An arginine on a short helix stands out in this site on a Flavobacterium CDGSH iron-sulfur domain-containing protein. The starting antibody Fv meets it with acidic side chains from both its heavy chain (HC) and light chain (LC). All structures and outcomes here are computed predictions, untested by experiment.

Target: MSKTKLTVTKNGFIKIDGDFEIVDQEGKVYDLQGRTALGLCRCGLSANKPFCDGAHRNGFEHEPTAFDLPPMKAK

Starting Fv: VH: QVQLQQSGPRLVRPSQTLSLTCAISGDSISTTGLTWSWIRQSPSRGLEWLGRTFYAISWVNDYAVSVKSRITVNPDTSRNQFTLQLNSVTPEDTALYYCARDINTGVSFSDAFAYWGQGTLVTVSS VL: QSALTQPASVSGSPGQSITISCTGTSSDVGEYWLRSWYQQHPDKAPKVLLYEDKFRPSGVSSRFSGSKSGNTASLTISGLQAEDQADYHCSSYDSDERTVFGGGTKLTVL

Structure prediction before any mutation:
Amino acid sequence: MSKTKLTVTKNGFIKIDGDFEIVDQEGKVYDLQGRTALGLCRCGLSANKPFCDGAHRNGFEHEPTAFDLPPMKAK
Amino acid sequence: QVQLQQSGPRLVRPSQTLSLTCAISGDSISTTGLTWSWIRQSPSRGLEWLGRTFYAISWVNDYAVSVKSRITVNPDTSRNQFTLQLNSVTPEDTALYYCARDINTGVSFSDAFAYWGQGTLVTVSS
Amino acid sequence: QSALTQPASVSGSPGQSITISCTGTSSDVGEYWLRSWYQQHPDKAPKVLLYEDKFRPSGVSSRFSGSKSGNTASLTISGLQAEDQADYHCSSYDSDERTVFGGGTKLTVL
Repeated sequence: MSKTKLTVTKNGFIKIDGDFEIVDQEGKVYDLQGRTALGLCRCGLSANKPFCDGAHRNGFEHEPTAFDLPPMKAK
Repeated sequence: QVQLQQSGPRLVRPSQTLSLTCAISGDSISTTGLTWSWIRQSPSRGLEWLGRTFYAISWVNDYAVSVKSRITVNPDTSRNQFTLQLNSVTPEDTALYYCARDINTGVSFSDAFAYWGQGTLVTVSS
Repeated sequence: QSALTQPASVSGSPGQSITISCTGTSSDVGEYWLRSWYQQHPDKAPKVLLYEDKFRPSGVSSRFSGSKSGNTASLTISGLQAEDQADYHCSSYDSDERTVFGGGTKLTVL
């Protein structure tokens, strides 16, 4: 079984594709209605958060390119 | 419940502007999450999406690369309709033109055109 | 031409199952974008059969089912009937969220 894949789209949402649950901060599960692929809001403007509703098309701009996170820092 | 009614001329001369109107009933053109598209069909190219307009905080337009230099899609909220303007037409723009609205699932990131206008066959010739 | 490739034609006999493929041919229309499927009879507007790869709108027969593996989506019609003879189109977004259609598939019921 390959990992669930999250893809950060150009000027848009995070696409999540695979076997996953989405929960709120109280641990309650969103009913995905059988979906195994969907878009999560990255622009902050969706009227259906956390899900993408296309609001990013109203001027949200970001061209993501993967980079390495810094190593964990010793304190 | 949703109906899309098209109007506009069926004959346009080369170099002129093709203009079509799609009137909407049963929905508001401003409903967040819905997109309003123009699609055309010809024997040589099949179905070809031309562009869309939709409201998300403000009005947004997307256009097919093949026509982006010549196309404008305008919403008209007061009349609850949207228009296609395609400038500088040639006989290659002869096609059956449709307006269409997607299914709003609230989580979709693809078009799923469930509502179509009746179609307008536009001929571009002298 | 189209970033989505469909076979030009398929055929089947009544009662059989047939499958129509729709393959993305570039990173623009890759494995991440969901497919929609449309049935079109002569002189009629397309009718949506499936959206988000596999979901049927209300009123669409359960004989129509869909799946996707990688960048190839499949429409399966089980229990083939004469009225299924039509053109079938798939669609998807490209990487700029513009809609693209496949070239269409003519289904002949023998």

Numbering runs sequentially along each chain. Binder residues carry HC or LC, while target residues, like that arginine, R57, have no prefix. Each candidate is made from, and compared with, the baseline, the best design so far.

## HC 56, LC 97

What follows from HC A56Y + LC E97N? Predicted affinity decreases. In the baseline, HC A56 rests against A55, and LC E97 hydrogen-bonds to H56 and pairs with R57. The candidate cannot be placed reliably, so crowding and lost charge are only possible explanations.

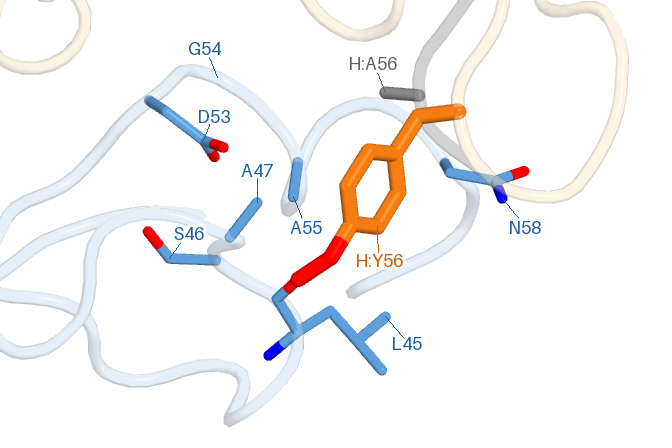
HC A56Y near A55 and N58, with the old side chain gray, the new one orange and target residues blue. In every panel, a dashed line is a polar contact in that particular model; the text counts only contacts that most of the models share.

## HC 58 and 109, LC 33

How does HC S58P + HC F109L + LC W33Y fare? Predicted affinity is about level, and the baseline stays. Proline gives up a hydrogen bond to N58, leucine loses K15 and G39, and tyrosine still meets F13. A new backbone hydrogen bond from LC E31 to K15 may compensate.

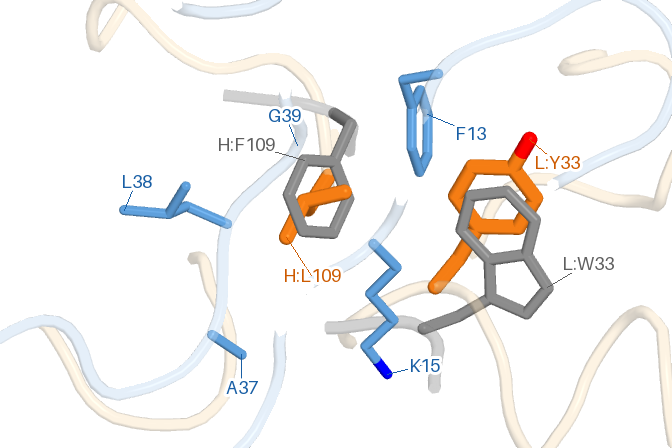
HC F109L and LC W33Y beside F13, K15 and L38.

## HC 32 and 108

And HC T32R + HC S108N? This is a better predicted binder and becomes the baseline. Both old residues only graze the target. The longer, positive HC R32 forms a salt bridge with D53, lies against A47 and hydrogen-bonds to the L45 backbone. HC N108 meets L38 and bonds its amide to the G39 backbone. Either mutation could be responsible.

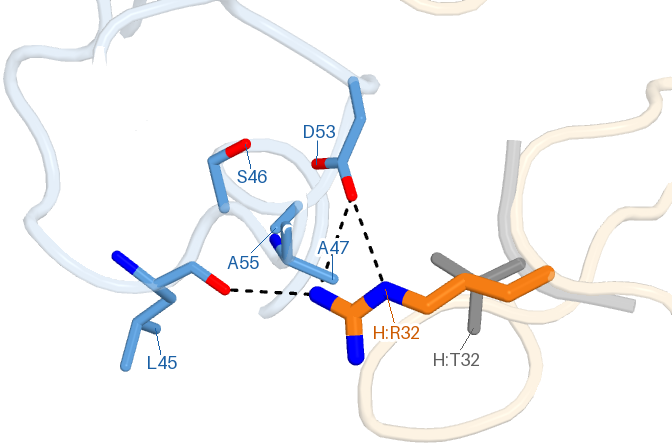
HC T32R with L45, A47 and D53.

## HC 108, LC 54

What does HC N108S + LC K54N do? It is computed to be unfavorable. Serine may be too short to keep the asparagine's bond to G39, while LC K54 only brushes G34 and T36 beforehand. With no dependable model of this complex, that remains a guess.

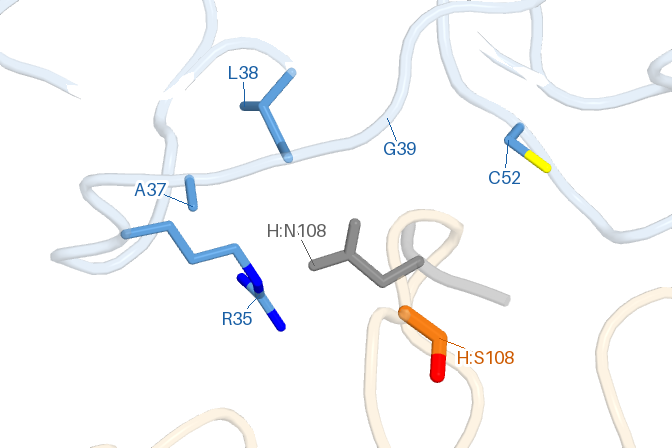
HC N108S near L38 and G39.

## HC 34, 57 and 109

Where does HC L34I + HC I57V + HC F109W lead? Predicted affinity increases, and all three carry forward. HC 34 stays off the target, and HC 57 keeps L45 and N58. The larger ring at HC 109 retains D53, G54 and R57 and adds F13, C52 and H56, making it the likeliest contributor, though it is not tested alone.

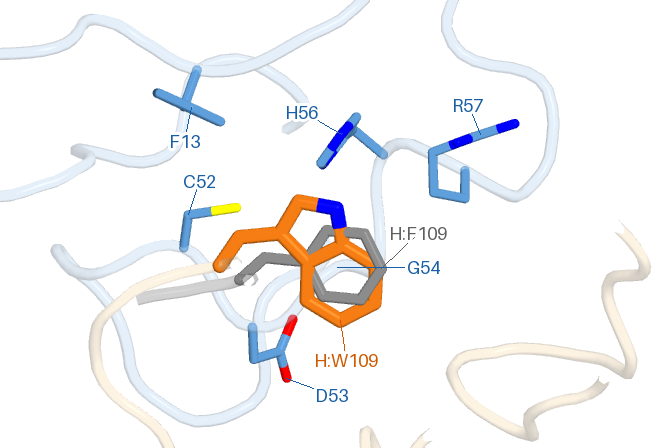
HC F109W among F13, C52, H56 and R57.

## HC 110, LC 53 and 93

What would you expect of HC S110N + LC D53N + LC Y93Q? The set is computed to be favorable and joins the baseline. None of these positions steadily touches the target, before or after. Elsewhere, LC W33 gains K15 and A37, and LC G30 replaces LC Y32 in bonding to K15, so the effect may be indirect.

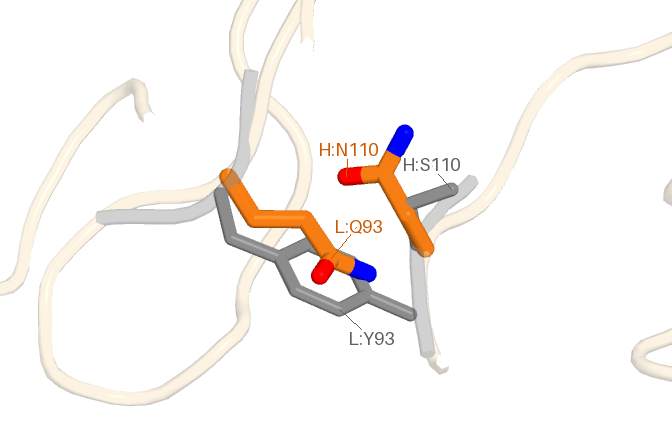
HC S110N and LC Y93Q, with no target residue near enough to draw.

## HC 32, 57 and 109

How about HC R32T + HC V57I + HC W109F? These reversions give a poorer predicted binder. Threonine loses the D53 salt bridge and L45 hydrogen bond, isoleucine loses N58, and phenylalanine no longer covers C52 and H56. The cost may be shared.

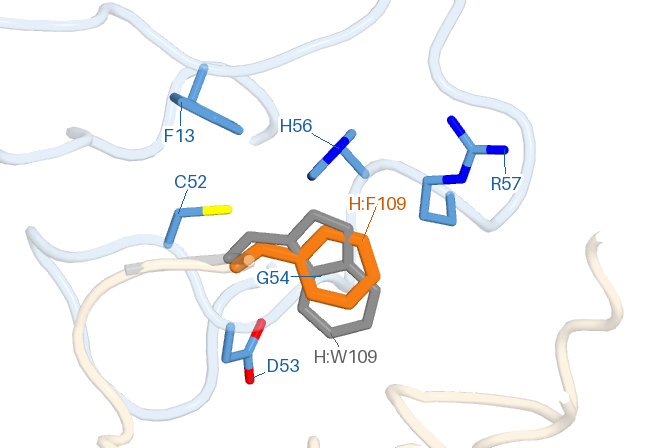
HC W109F beside C52, D53, H56 and R57.

## HC 32 and 58, LC 29

What happens with HC R32Y + HC S58D + LC V29I? Predicted affinity decreases sharply. Tyrosine keeps only A47, and aspartate forfeits the serine's hydrogen bonds to N58. Neighboring HC V57 also lets go of L45 and N58, suggesting that this whole edge loosens. LC 29 loses just a faint touch on T7.

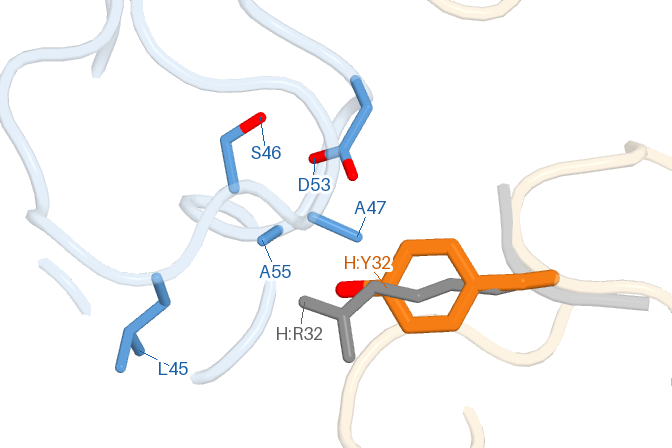
HC R32Y near L45, A47 and D53.

## HC 29 and 32, LC 93

Does HC I29V + HC R32T + LC Q93R help or hurt? It is computed to be unfavorable. HC 29 and LC 93 have no steady contact in either form. Threonine again gives up the bonds to D53 and L45, and a new salt bridge between LC D96 and K10 apparently falls short of compensating.

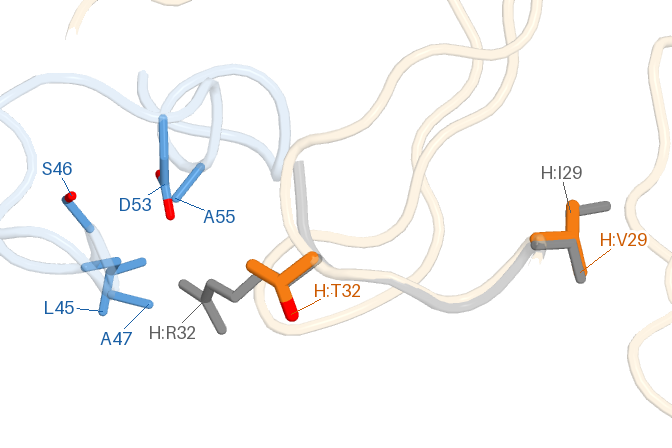
HC R32T and HC I29V, with L45, A47 and D53.

## LC 52 and 55

What comes of LC E52D + LC F55Y? The result is a far poorer predicted binder. Tyrosine keeps the ring against G34 and R35 and adds hydrogen bonds to their backbones, but LC 52 loses its salt bridge to R35. Aspartate, one carbon shorter than glutamate, plausibly has the charge without the reach.

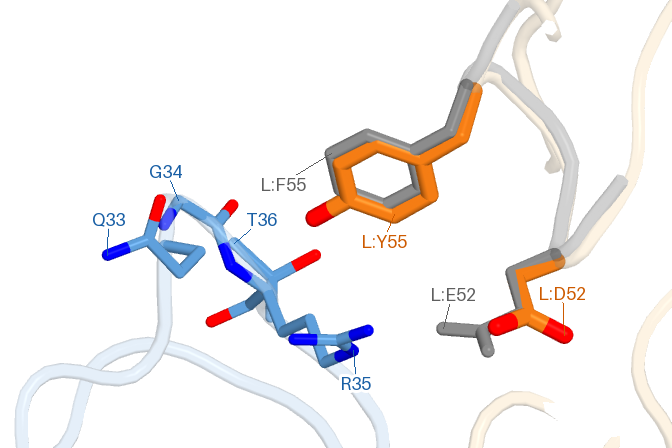
LC F55Y and LC E52D beside G34 and R35.

## HC 32, LC 31

Which way does HC R32A + LC E31M go? Predicted affinity decreases. Alanine keeps none of the arginine's contacts with L45, A47 and D53, probably a greater loss than the glancing contact between LC E31 and K15.

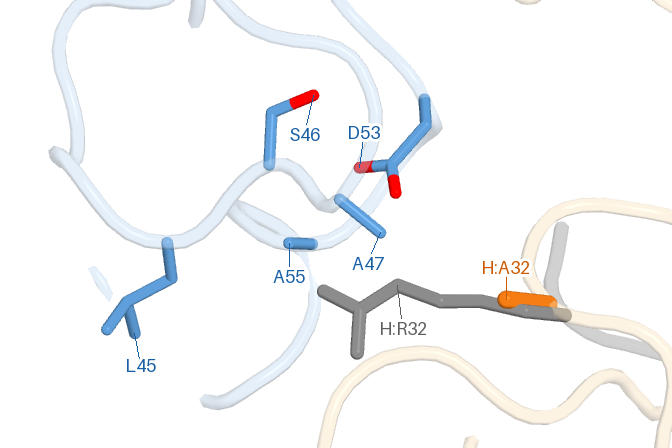
HC R32A with L45, A47 and D53.

## HC 33, LC 96

What about HC G33R + LC D96R? The pair is computed to be unfavorable. Where glycine hardly reaches D53, HC R33 forms a salt bridge and also bonds to the L45 backbone. However, LC 96 loses its backbone hydrogen bond to R57 and brings positive charge near K10, which may outweigh those gains.

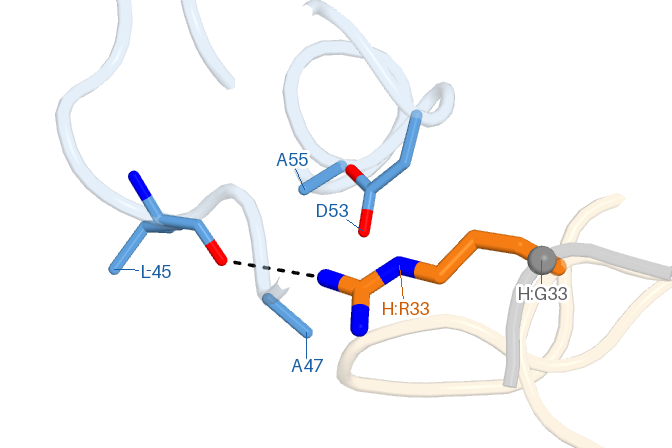
HC G33R near L45, D53 and A55.

## HC 107, LC 33 and 97

How does HC V107I + LC W33Y + LC E97D compare? Predicted affinity falls steeply. Isoleucine loses L38. Tyrosine holds only F13, whereas tryptophan by now also spans K15, A37 and L38 and bonds to D17, perhaps explaining why this swap seemed tolerable earlier. Aspartate keeps the R57 salt bridge but loses H56.

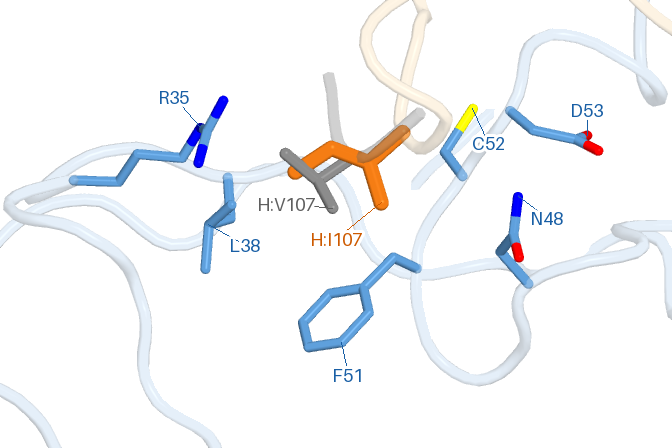
HC V107I among R35, L38 and F51.

## HC 32 and 110

What is the effect of HC R32T + HC N110T? Predicted affinity is essentially unchanged, so the baseline stands. The arginine's bonds to D53 and L45 disappear as before, and HC 110 remains out of contact. The contacts do not explain why the loss is tolerated here.

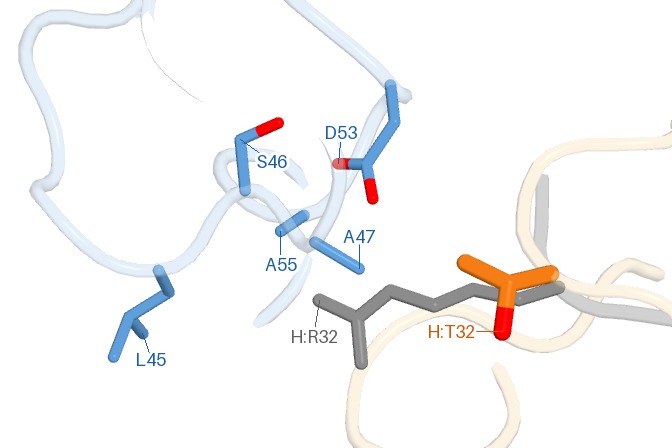
HC R32T beside L45, A47 and D53.

## HC 56, LC 96 and 97

And HC A56D + LC D96G + LC E97D? It is computed to be strongly unfavorable. HC D56 still meets A55 but sets a negative charge near D53, whose salt bridge to HC R32 disappears. Glycine loses the backbone bond to R57, and LC D97 again misses H56. Repulsion and shorter reach may both contribute.

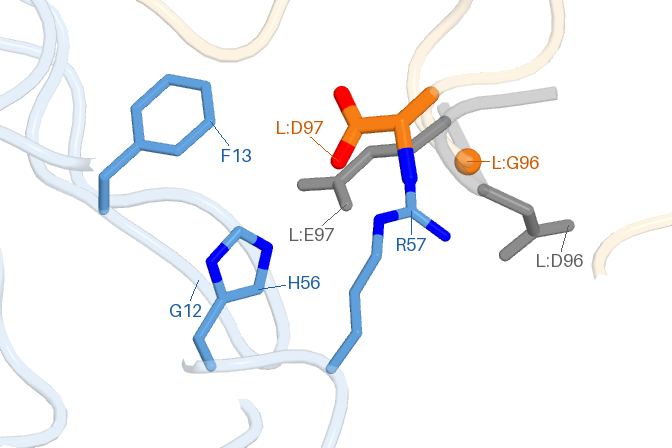
LC E97D and LC D96G near H56 and R57.

## What the predictions favor

The best design carries HC T32R + HC L34I + HC I57V + HC S108N + HC F109W + HC S110N + LC D53N + LC Y93Q. It is a far better predicted binder than the start, with an interface modelled at moderate confidence.

Final Fv: VH: QVQLQQSGPRLVRPSQTLSLTCAISGDSISTRGITWSWIRQSPSRGLEWLGRTFYAVSWVNDYAVSVKSRITVNPDTSRNQFTLQLNSVTPEDTALYYCARDINTGVNWNDAFAYWGQGTLVTVSS VL: QSALTQPASVSGSPGQSITISCTGTSSDVGEYWLRSWYQQHPDKAPKVLLYENKFRPSGVSSRFSGSKSGNTASLTISGLQAEDQADYHCSSQDSDERTVFGGGTKLTVL

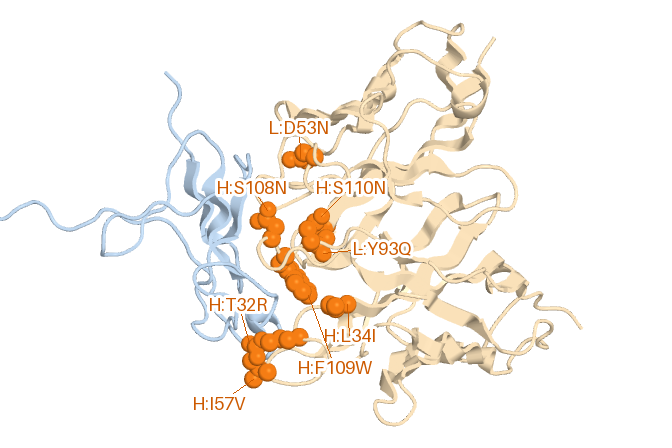
The final complex, with the target pale blue, the binder pale orange and side chains that differ from the start as orange spheres.

So what does this target want? Because the mutations come in groups, each preference is an inference. The predictions favor complementary charges with enough reach: glutamate at LC 52 for R35, glutamate at LC 97 for H56 and R57, supported by HC D62, and arginine at HC 32 for D53, although one candidate holds level without it.

They also favor broad tryptophan rings at HC 109, along C52 to R57, and at LC 33, over F13 and K15. Around these sit valine at HC 107, asparagine at HC 108 for the target's backbone, and small residues at HC 56 to 58 facing L45, A55 and N58.

They disfavor an acid near D53, a base near K10, and shortening either glutamate. Even substitutions that look conservative can carry a large predicted cost when they leave a partner out of reach.